User: The target is a type II toxin-antitoxin system HicA family toxin from Calditrichota.

Target sequence: MPESAVTRIPRIEHRKVLKAFRALGYSEDLNTPDITVLRQNAFPFRRITIPNNPAISTELIRLYLLDLKIDFEVFYNFLEAEKP

Starting nanobody, numbered sequentially along the chain: DVQLVESGGGVVQPGGSLRLSCVASGYTSGVLFSGWYRQAPGKEREKVAHIFPVGYADYADSAKGRFTISRDESKNTVYLQMNSLRPEDTAAYYCRAYYRRGGSDYWGQGTLVTVSS

Model: All structures and binding outcomes here are predictions from modeled complexes, not measurements.

User: Would you predict a stronger or weaker binder with Val54Trp/Tyr56Leu?

Model: Much weaker. In the binder's CDR2, Val54 rests against the target's helical Leu63 and Tyr64, while Tyr56 covers Ser57, Glu59 and Leu60. The mutant has no reliable pose. Tryptophan may be too bulky, or leucine a poor substitute for the ring. The starting design remains the template, the best design so far.

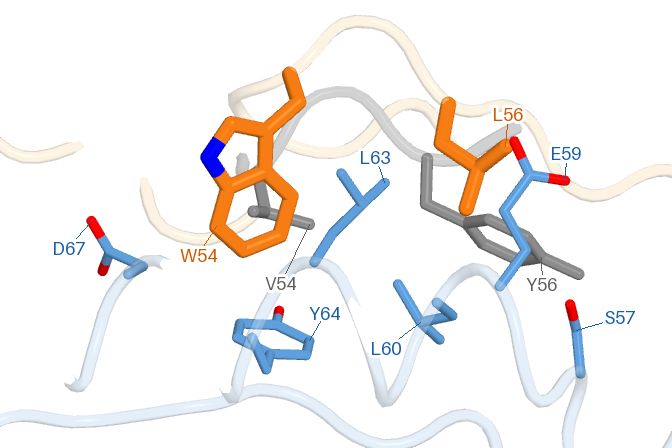
Val54Trp/Tyr56Leu near target Leu60, Leu63 and Tyr64, with old side chains gray, new ones orange and target residues blue. Here and below, any dashes link polar atoms that lie close in one sampled model; some don't hold up in repeat predictions, and the text doesn't count them.

User: What is the expected outcome of Phe52Tyr/Arg100Leu relative to the template?

Model: Likely improved. In CDR3, Arg100 forms a salt bridge with target Asp29 but lies against the like-charged Arg47. Leucine gives up the bridge and keeps the packing, plausibly relieving repulsion. In CDR2, Tyr52 retains phenylalanine's contacts with target Thr49 and Pro51 but leaves Ile35. Either mutation could be responsible, and both enter the template.

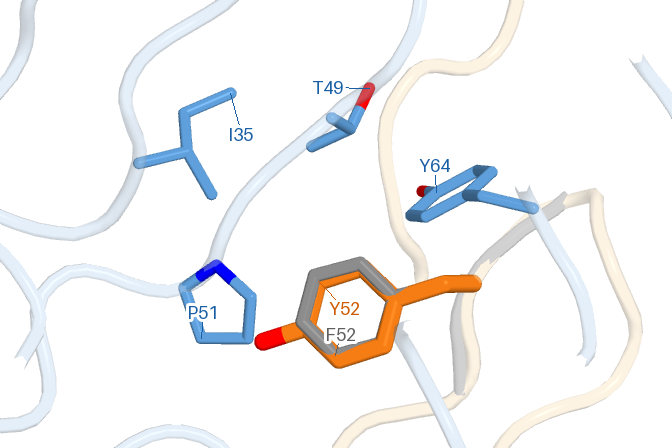
Phe52Tyr beside target Ile35, Thr49 and Pro51.

User: Would Tyr52Arg/Asp58Asn make the binder better?

Model: Probably not; it looks far worse, and the model cannot place it with confidence. A flexible cation replaces the ring on target Thr49 and Pro51, and the CDR2 aspartate that hydrogen-bonds to target Asn53 loses its charge. Asparagine can still make hydrogen bonds, so the lost ring is a plausible suspect.

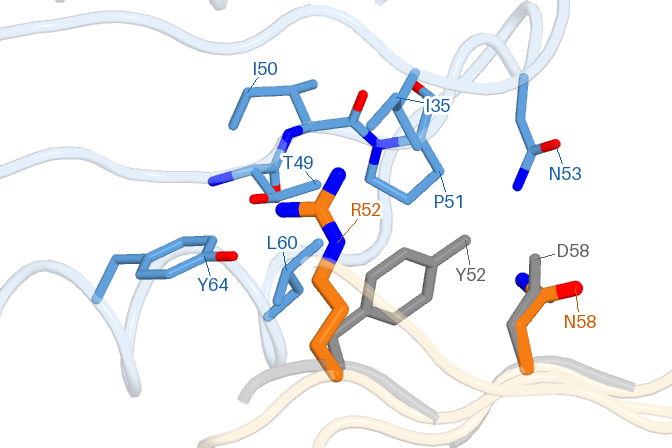
Tyr52Arg/Asp58Asn laid onto the template's pose, near target Thr49, Pro51 and Asn53.

User: In which direction does Leu32Tyr/Leu100Ile push predicted binding?

Model: Downward. In CDR1, Tyr32 keeps leucine's contacts with target Ile35 and Val37, adding Leu30 and a backbone hydrogen bond with Thr49. Ile100 still meets target Arg47. However, the binder's Phe33 slips off target Asp34, so the larger residue may gain contacts at its neighbor's expense.

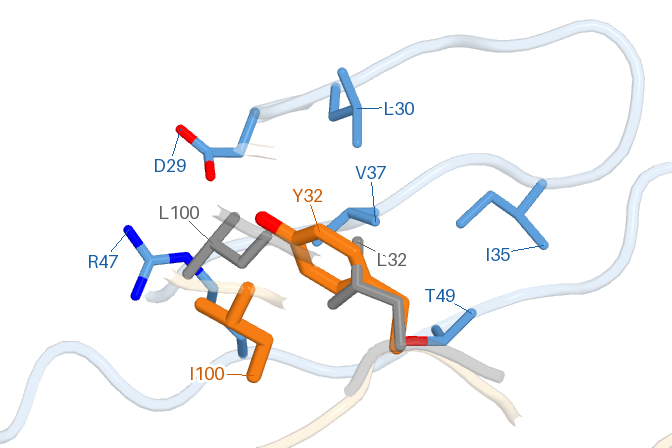
Leu32Tyr/Leu100Ile with target Leu30, Ile35, Val37, Arg47 and Thr49.

User: Would you expect Leu32Trp/Tyr52Phe to loosen the binder's hold?

Model: Yes, the modeled hold loosens greatly, and no dependable pose emerges. Phenylalanine already fits against target Thr49 and Pro51 in the starting design, so suspicion falls on tryptophan, which may be too large for leucine's place on the strand residues Ile35 and Val37.

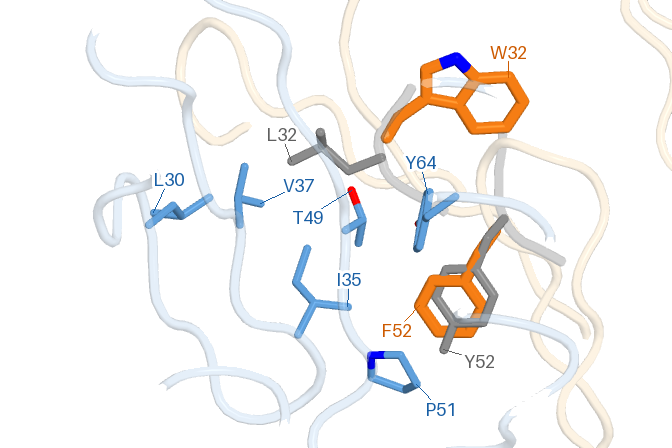
Leu32Trp/Tyr52Phe near target Ile35, Val37, Thr49 and Pro51.

User: Is Phe33Trp/Tyr56Lys predicted to be stronger or weaker?

Model: Far weaker, with its placement uncertain. Tryptophan enlarges the CDR1 ring that sits on target Asp34 and Ile35. Lysine could in principle pair with target Glu59, but it lacks the flat face that Tyr56 lays across that helix. Either change might unseat the binder.

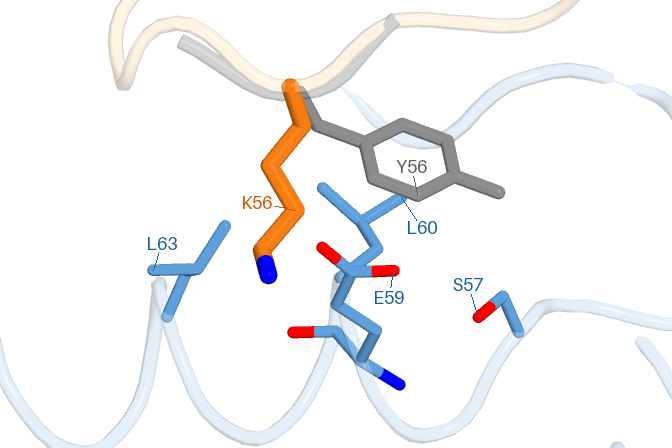
Tyr56Lys overlaid on the template's pose, beside target Ser57, Glu59 and Leu60.

User: How should Tyr56Ser/Arg96Asn compare with the template?

Model: Binding is likely to be severely impaired, and no convincing complex forms in the model. Serine is too small to cover target Ser57, Glu59 and Leu60 as tyrosine does. Neutral asparagine cannot reproduce the salt bridge from CDR3's Arg96 to target Asp34, so separate parts of the interface are altered at once.

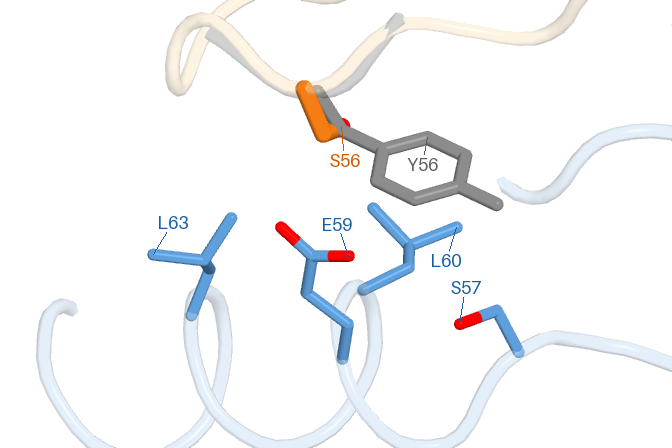
Tyr56Ser placed on the template's pose, with target Ser57, Glu59 and Leu60.

User: Does Tyr52Leu/Asp58Met make a better binder?

Model: Probably not; the prediction is much worse, without a trustworthy pose. Leucine is hydrophobic but offers no ring to target Pro51, and aromatic faces often pack well against proline. Methionine, meanwhile, is a poor replacement for aspartate as a hydrogen-bond partner of target Asn53.

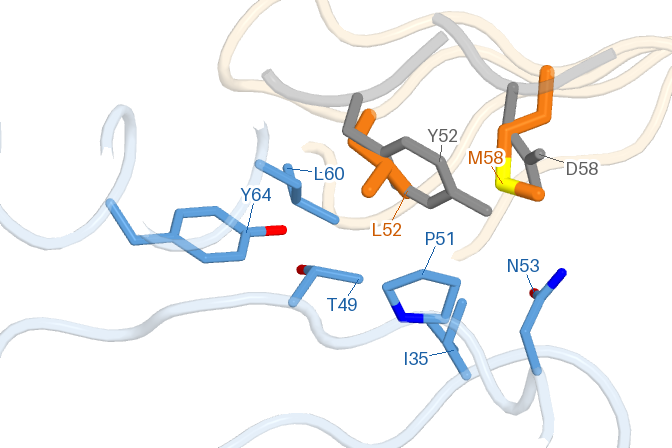
Tyr52Leu/Asp58Met near target Thr49, Pro51 and Asn53.

User: Which way does Tyr52Leu/Arg96Asn move predicted binding?

Model: Sharply downward. The binder gives up both its ring on target Thr49 and Pro51 and its charged partner for Asp34, and its position is unresolved. Each mutation has also fared badly in another pairing, but neither appears alone, so their costs cannot be separated.

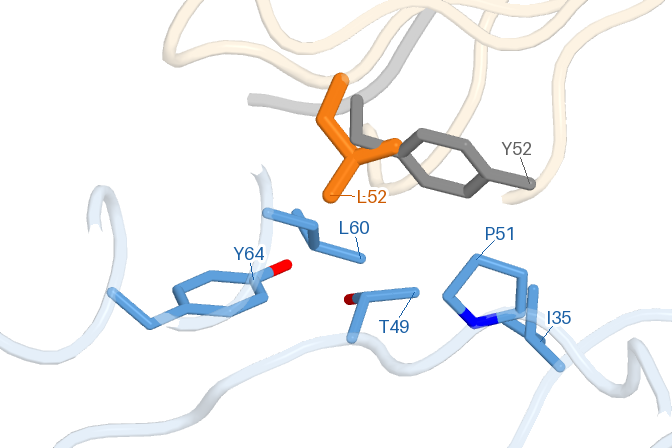
Tyr52Leu superimposed on the template's pose, near target Thr49 and Pro51.

User: Should Val54Ile/Tyr98Phe loosen the hold?

Model: No, it is predicted to tighten it greatly. Ile54 keeps valine's packing against target Leu63 and Tyr64, and its extra carbon extends the contact along the helix to Asp67. In CDR3, Phe98 stays on target Thr32 and, without the hydroxyl, also meets Ile35. Both changes plausibly improve the nonpolar fit with little disturbance. This mutant becomes the template.

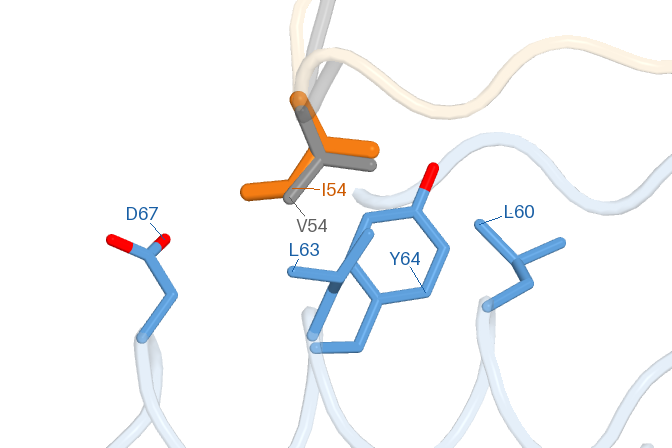
Val54Ile against target Leu63, Tyr64 and Asp67.

User: Would you call Ile54Val/Asp58Glu stronger or weaker?

Model: Much weaker, by prediction. Val54 no longer reaches target Asp67, while Glu58 preserves the hydrogen bond to Asn53. Binder Leu32 gains a backbone hydrogen bond with target Thr49, and binder Tyr56 gains a hydrogen bond to Ser57 and contact with Leu63. These additions evidently do not compensate for the shorter residue at 54, the longer acid at 58, or both.

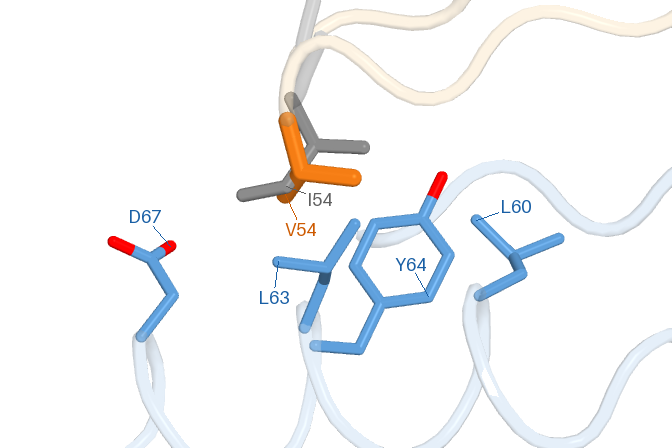
Ile54Val beside target Leu63, Tyr64 and Asp67.

User: Give the expected outcome of Phe33Tyr/Leu100Trp against the template.

Model: Likely impaired, by a wide margin. Tyr33 keeps its packing and adds a hydrogen bond to target Asp34. Trp100 stays on target Arg47, reaches Leu30 and hydrogen-bonds to Asp29. The only contact lost is between binder Phe98 and target Ile35. The bulkier residues may disturb that fit, though the contacts hardly explain so large a drop.

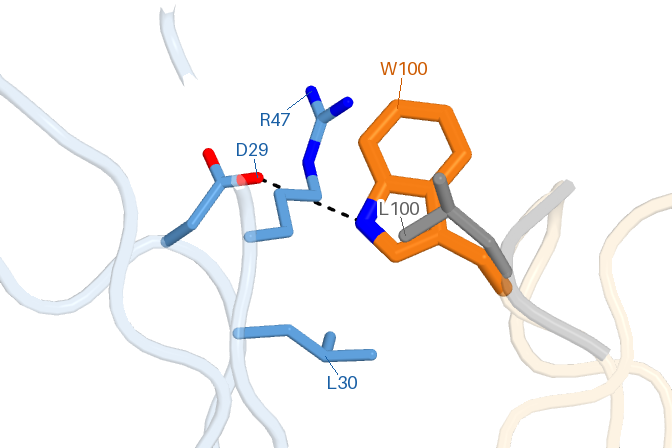
Leu100Trp with target Asp29, Leu30 and Arg47.

User: Would Tyr56Ile/Arg96His improve the binder?

Model: Probably not; it looks much worse and has no well-defined pose. Branched isoleucine replaces the ring over target Ser57, Glu59 and Leu60. Histidine is shorter than arginine and mostly uncharged at neutral pH, making it an unlikely salt-bridge partner for target Asp34.

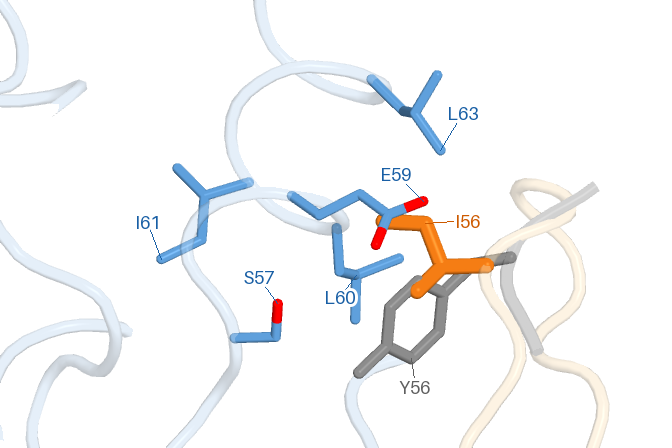
Tyr56Ile laid onto the template's pose, near target Ser57, Glu59 and Leu60.

User: Where does Tyr52Phe/Ile54Val take predicted binding?

Model: A long way down. Phe52 holds target Thr49 and Pro51 and regains Ile35, whereas Val54 keeps Leu63 and Tyr64 but loses Asp67. Both mutants that restore valine fall steeply, which suggests that isoleucine's reach along the helix matters, although each carries another mutation.

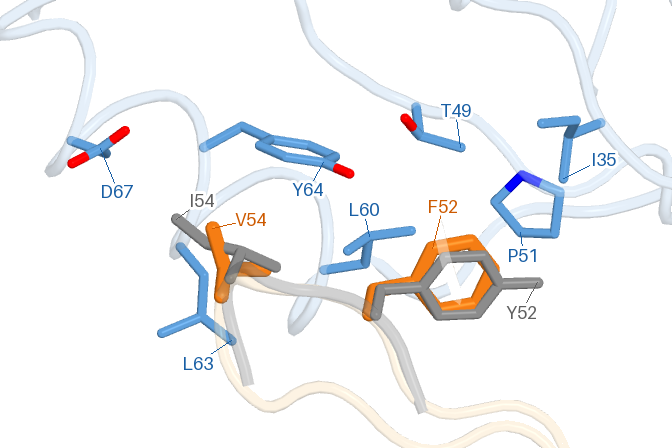
Tyr52Phe/Ile54Val with target Ile35, Thr49, Pro51, Leu63, Tyr64 and Asp67.

User: Do you expect Leu32Trp/Asp58Arg to loosen the hold?

Model: Yes, the predicted hold is far looser, with no credible placement. In the current template, Leu32 touches only target Ile35, and tryptophan may again be too big there. Arginine puts a long, positive side chain where a short acid hydrogen-bonds to target Asn53, which could also be disruptive.

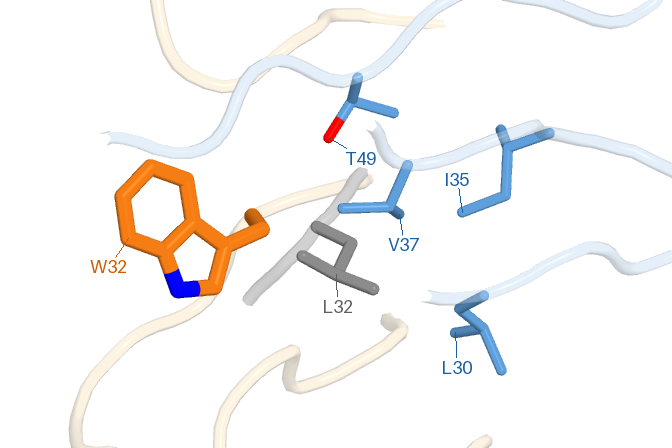
Leu32Trp overlaid on the template's pose, near target Ile35 and Val37.

User: Does the model make Phe98Ser/Leu100Arg stronger or weaker?

Model: Far weaker. Ser98 makes no lasting contact with the target, where phenylalanine covers Thr32 and Ile35. Arg100 recovers the salt bridge to target Asp29, along with the like-charge encounter with Arg47. The binder shifts, and its Ile54 comes off target Leu63, suggesting that changes in CDR3 can unsettle CDR2's grip too.

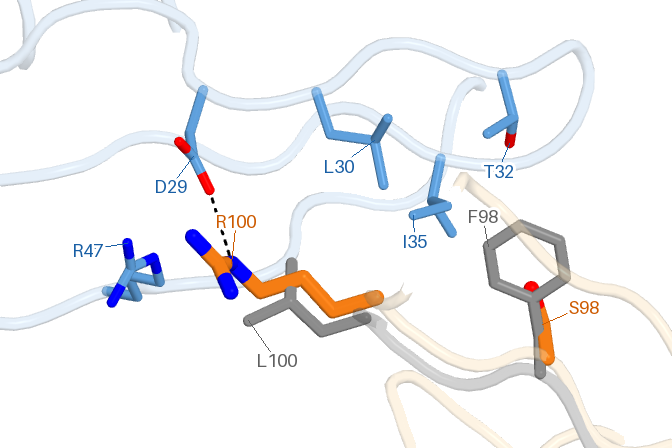
Phe98Ser/Leu100Arg near target Asp29, Thr32, Ile35 and Arg47.

User: What is expected of Leu32Ala/Tyr52Arg relative to the template?

Model: Binding is likely much impaired, and the model settles on no clear pose. Alanine removes most of the side chain that meets target Ile35. Arginine again puts a charge in place of the ring on target Thr49 and Pro51. Both changes plausibly weaken packing on the target's strands.

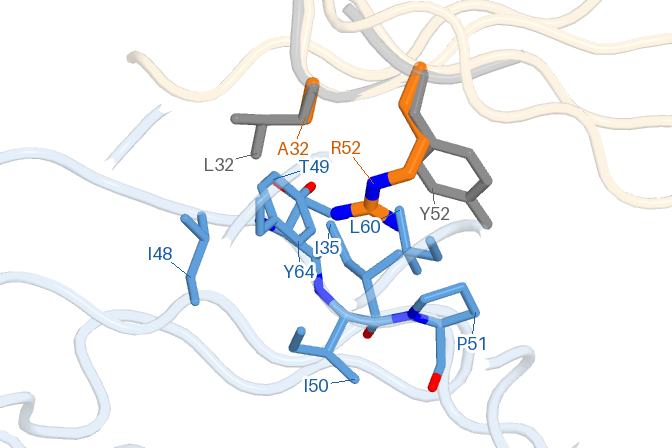
Leu32Ala/Tyr52Arg placed on the template's pose, near target Ile35, Thr49 and Pro51.

User: Would Tyr52Phe/Phe98Leu make the binder better?

Model: Probably not; it looks about unchanged, so the template stays. Phe52 keeps target Thr49 and Pro51 and adds Ile35. Leu98 retains Ile35 but loses Thr32, and binder Leu32 moves off Ile35. Hydrophobic residues seem able to share that patch in different ways. Since Phe52 is tolerated here, valine looks the likelier cause of the drop with Tyr52Phe/Ile54Val.

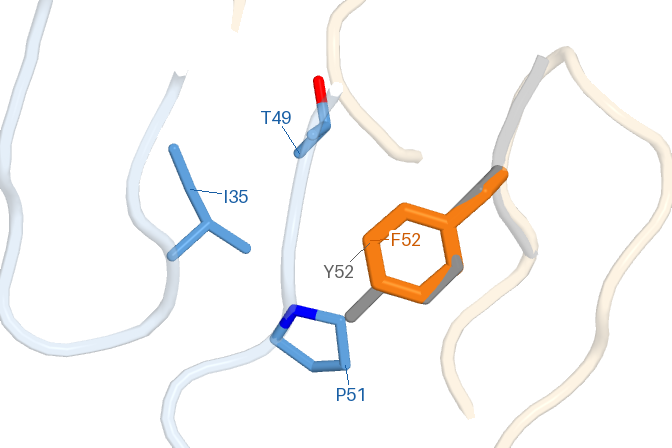
Tyr52Phe against target Ile35, Thr49 and Pro51.

User: In which direction does Leu32Tyr/Tyr52Val send predicted binding?

Model: Steeply downward, with no reliable pose. Tyrosine enlarges the residue on target Ile35, and valine removes the ring from Thr49 and Pro51. An earlier Tyr32 mutant keeps a pose despite scoring lower, so the small, branched valine may be the greater problem.

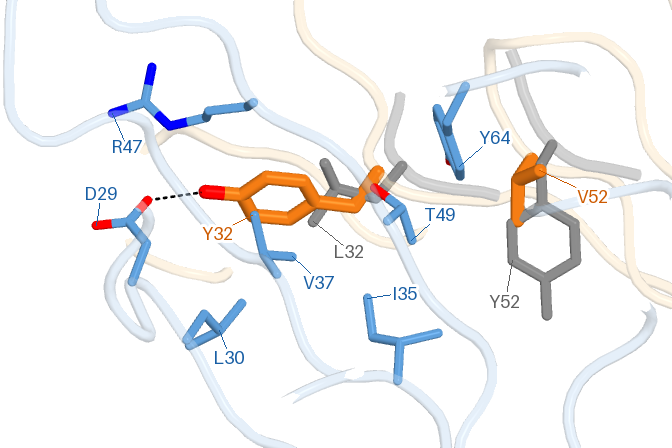
Leu32Tyr/Tyr52Val near target Ile35, Val37 and Thr49.

User: Which design comes out best overall?

Model: The one carrying Phe52Tyr/Val54Ile/Tyr98Phe/Arg100Leu. It is predicted to bind far better than the starting nanobody, and its modeled interface is moderately confident.

Final sequence: DVQLVESGGGVVQPGGSLRLSCVASGYTSGVLFSGWYRQAPGKEREKVAHIYPIGYADYADSAKGRFTISRDESKNTVYLQMNSLRPEDTAAYYCRAFYLRGGSDYWGQGTLVTVSS

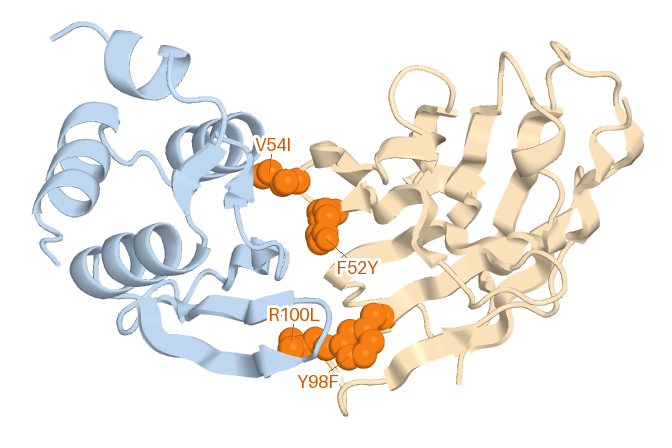
The whole final complex, with the target pale blue, the binder pale orange and side chains that differ from the start as orange spheres.

User: What does this target want from a binder?

Model: The predictions favor close-fitting hydrophobic and aromatic side chains, supported by polar contacts. Because the mutations come in pairs, each position's preference is an inference.

On the target's helical face, they favor binder Ile54 against Leu63, Tyr64 and Asp67, with Tyr56 over Ser57, Glu59 and Leu60. Binder position 52 appears to need a ring, tyrosine or phenylalanine, against target Thr49 and Pro51. Around target Ile35, they favor binder Leu32, Phe33 and a hydrophobic residue at 98, either phenylalanine or, alongside Phe52, leucine. Binder Leu100 offers a neutral surface to target Arg47. Binder Arg96 and Asp58 are best kept for the salt bridge to target Asp34 and the hydrogen bond to Asn53.

The predictions argue against losing the binder's rings at 52 or 56, shrinking 54 to valine or 98 to serine, enlarging 32 or 33, and placing tryptophan at 54 or 100. Arginine at 100 also looks unfavorable despite its salt bridge. Extra hydrogen bonds alone are a poor guide, since several mutants gain them and are still predicted to bind less well.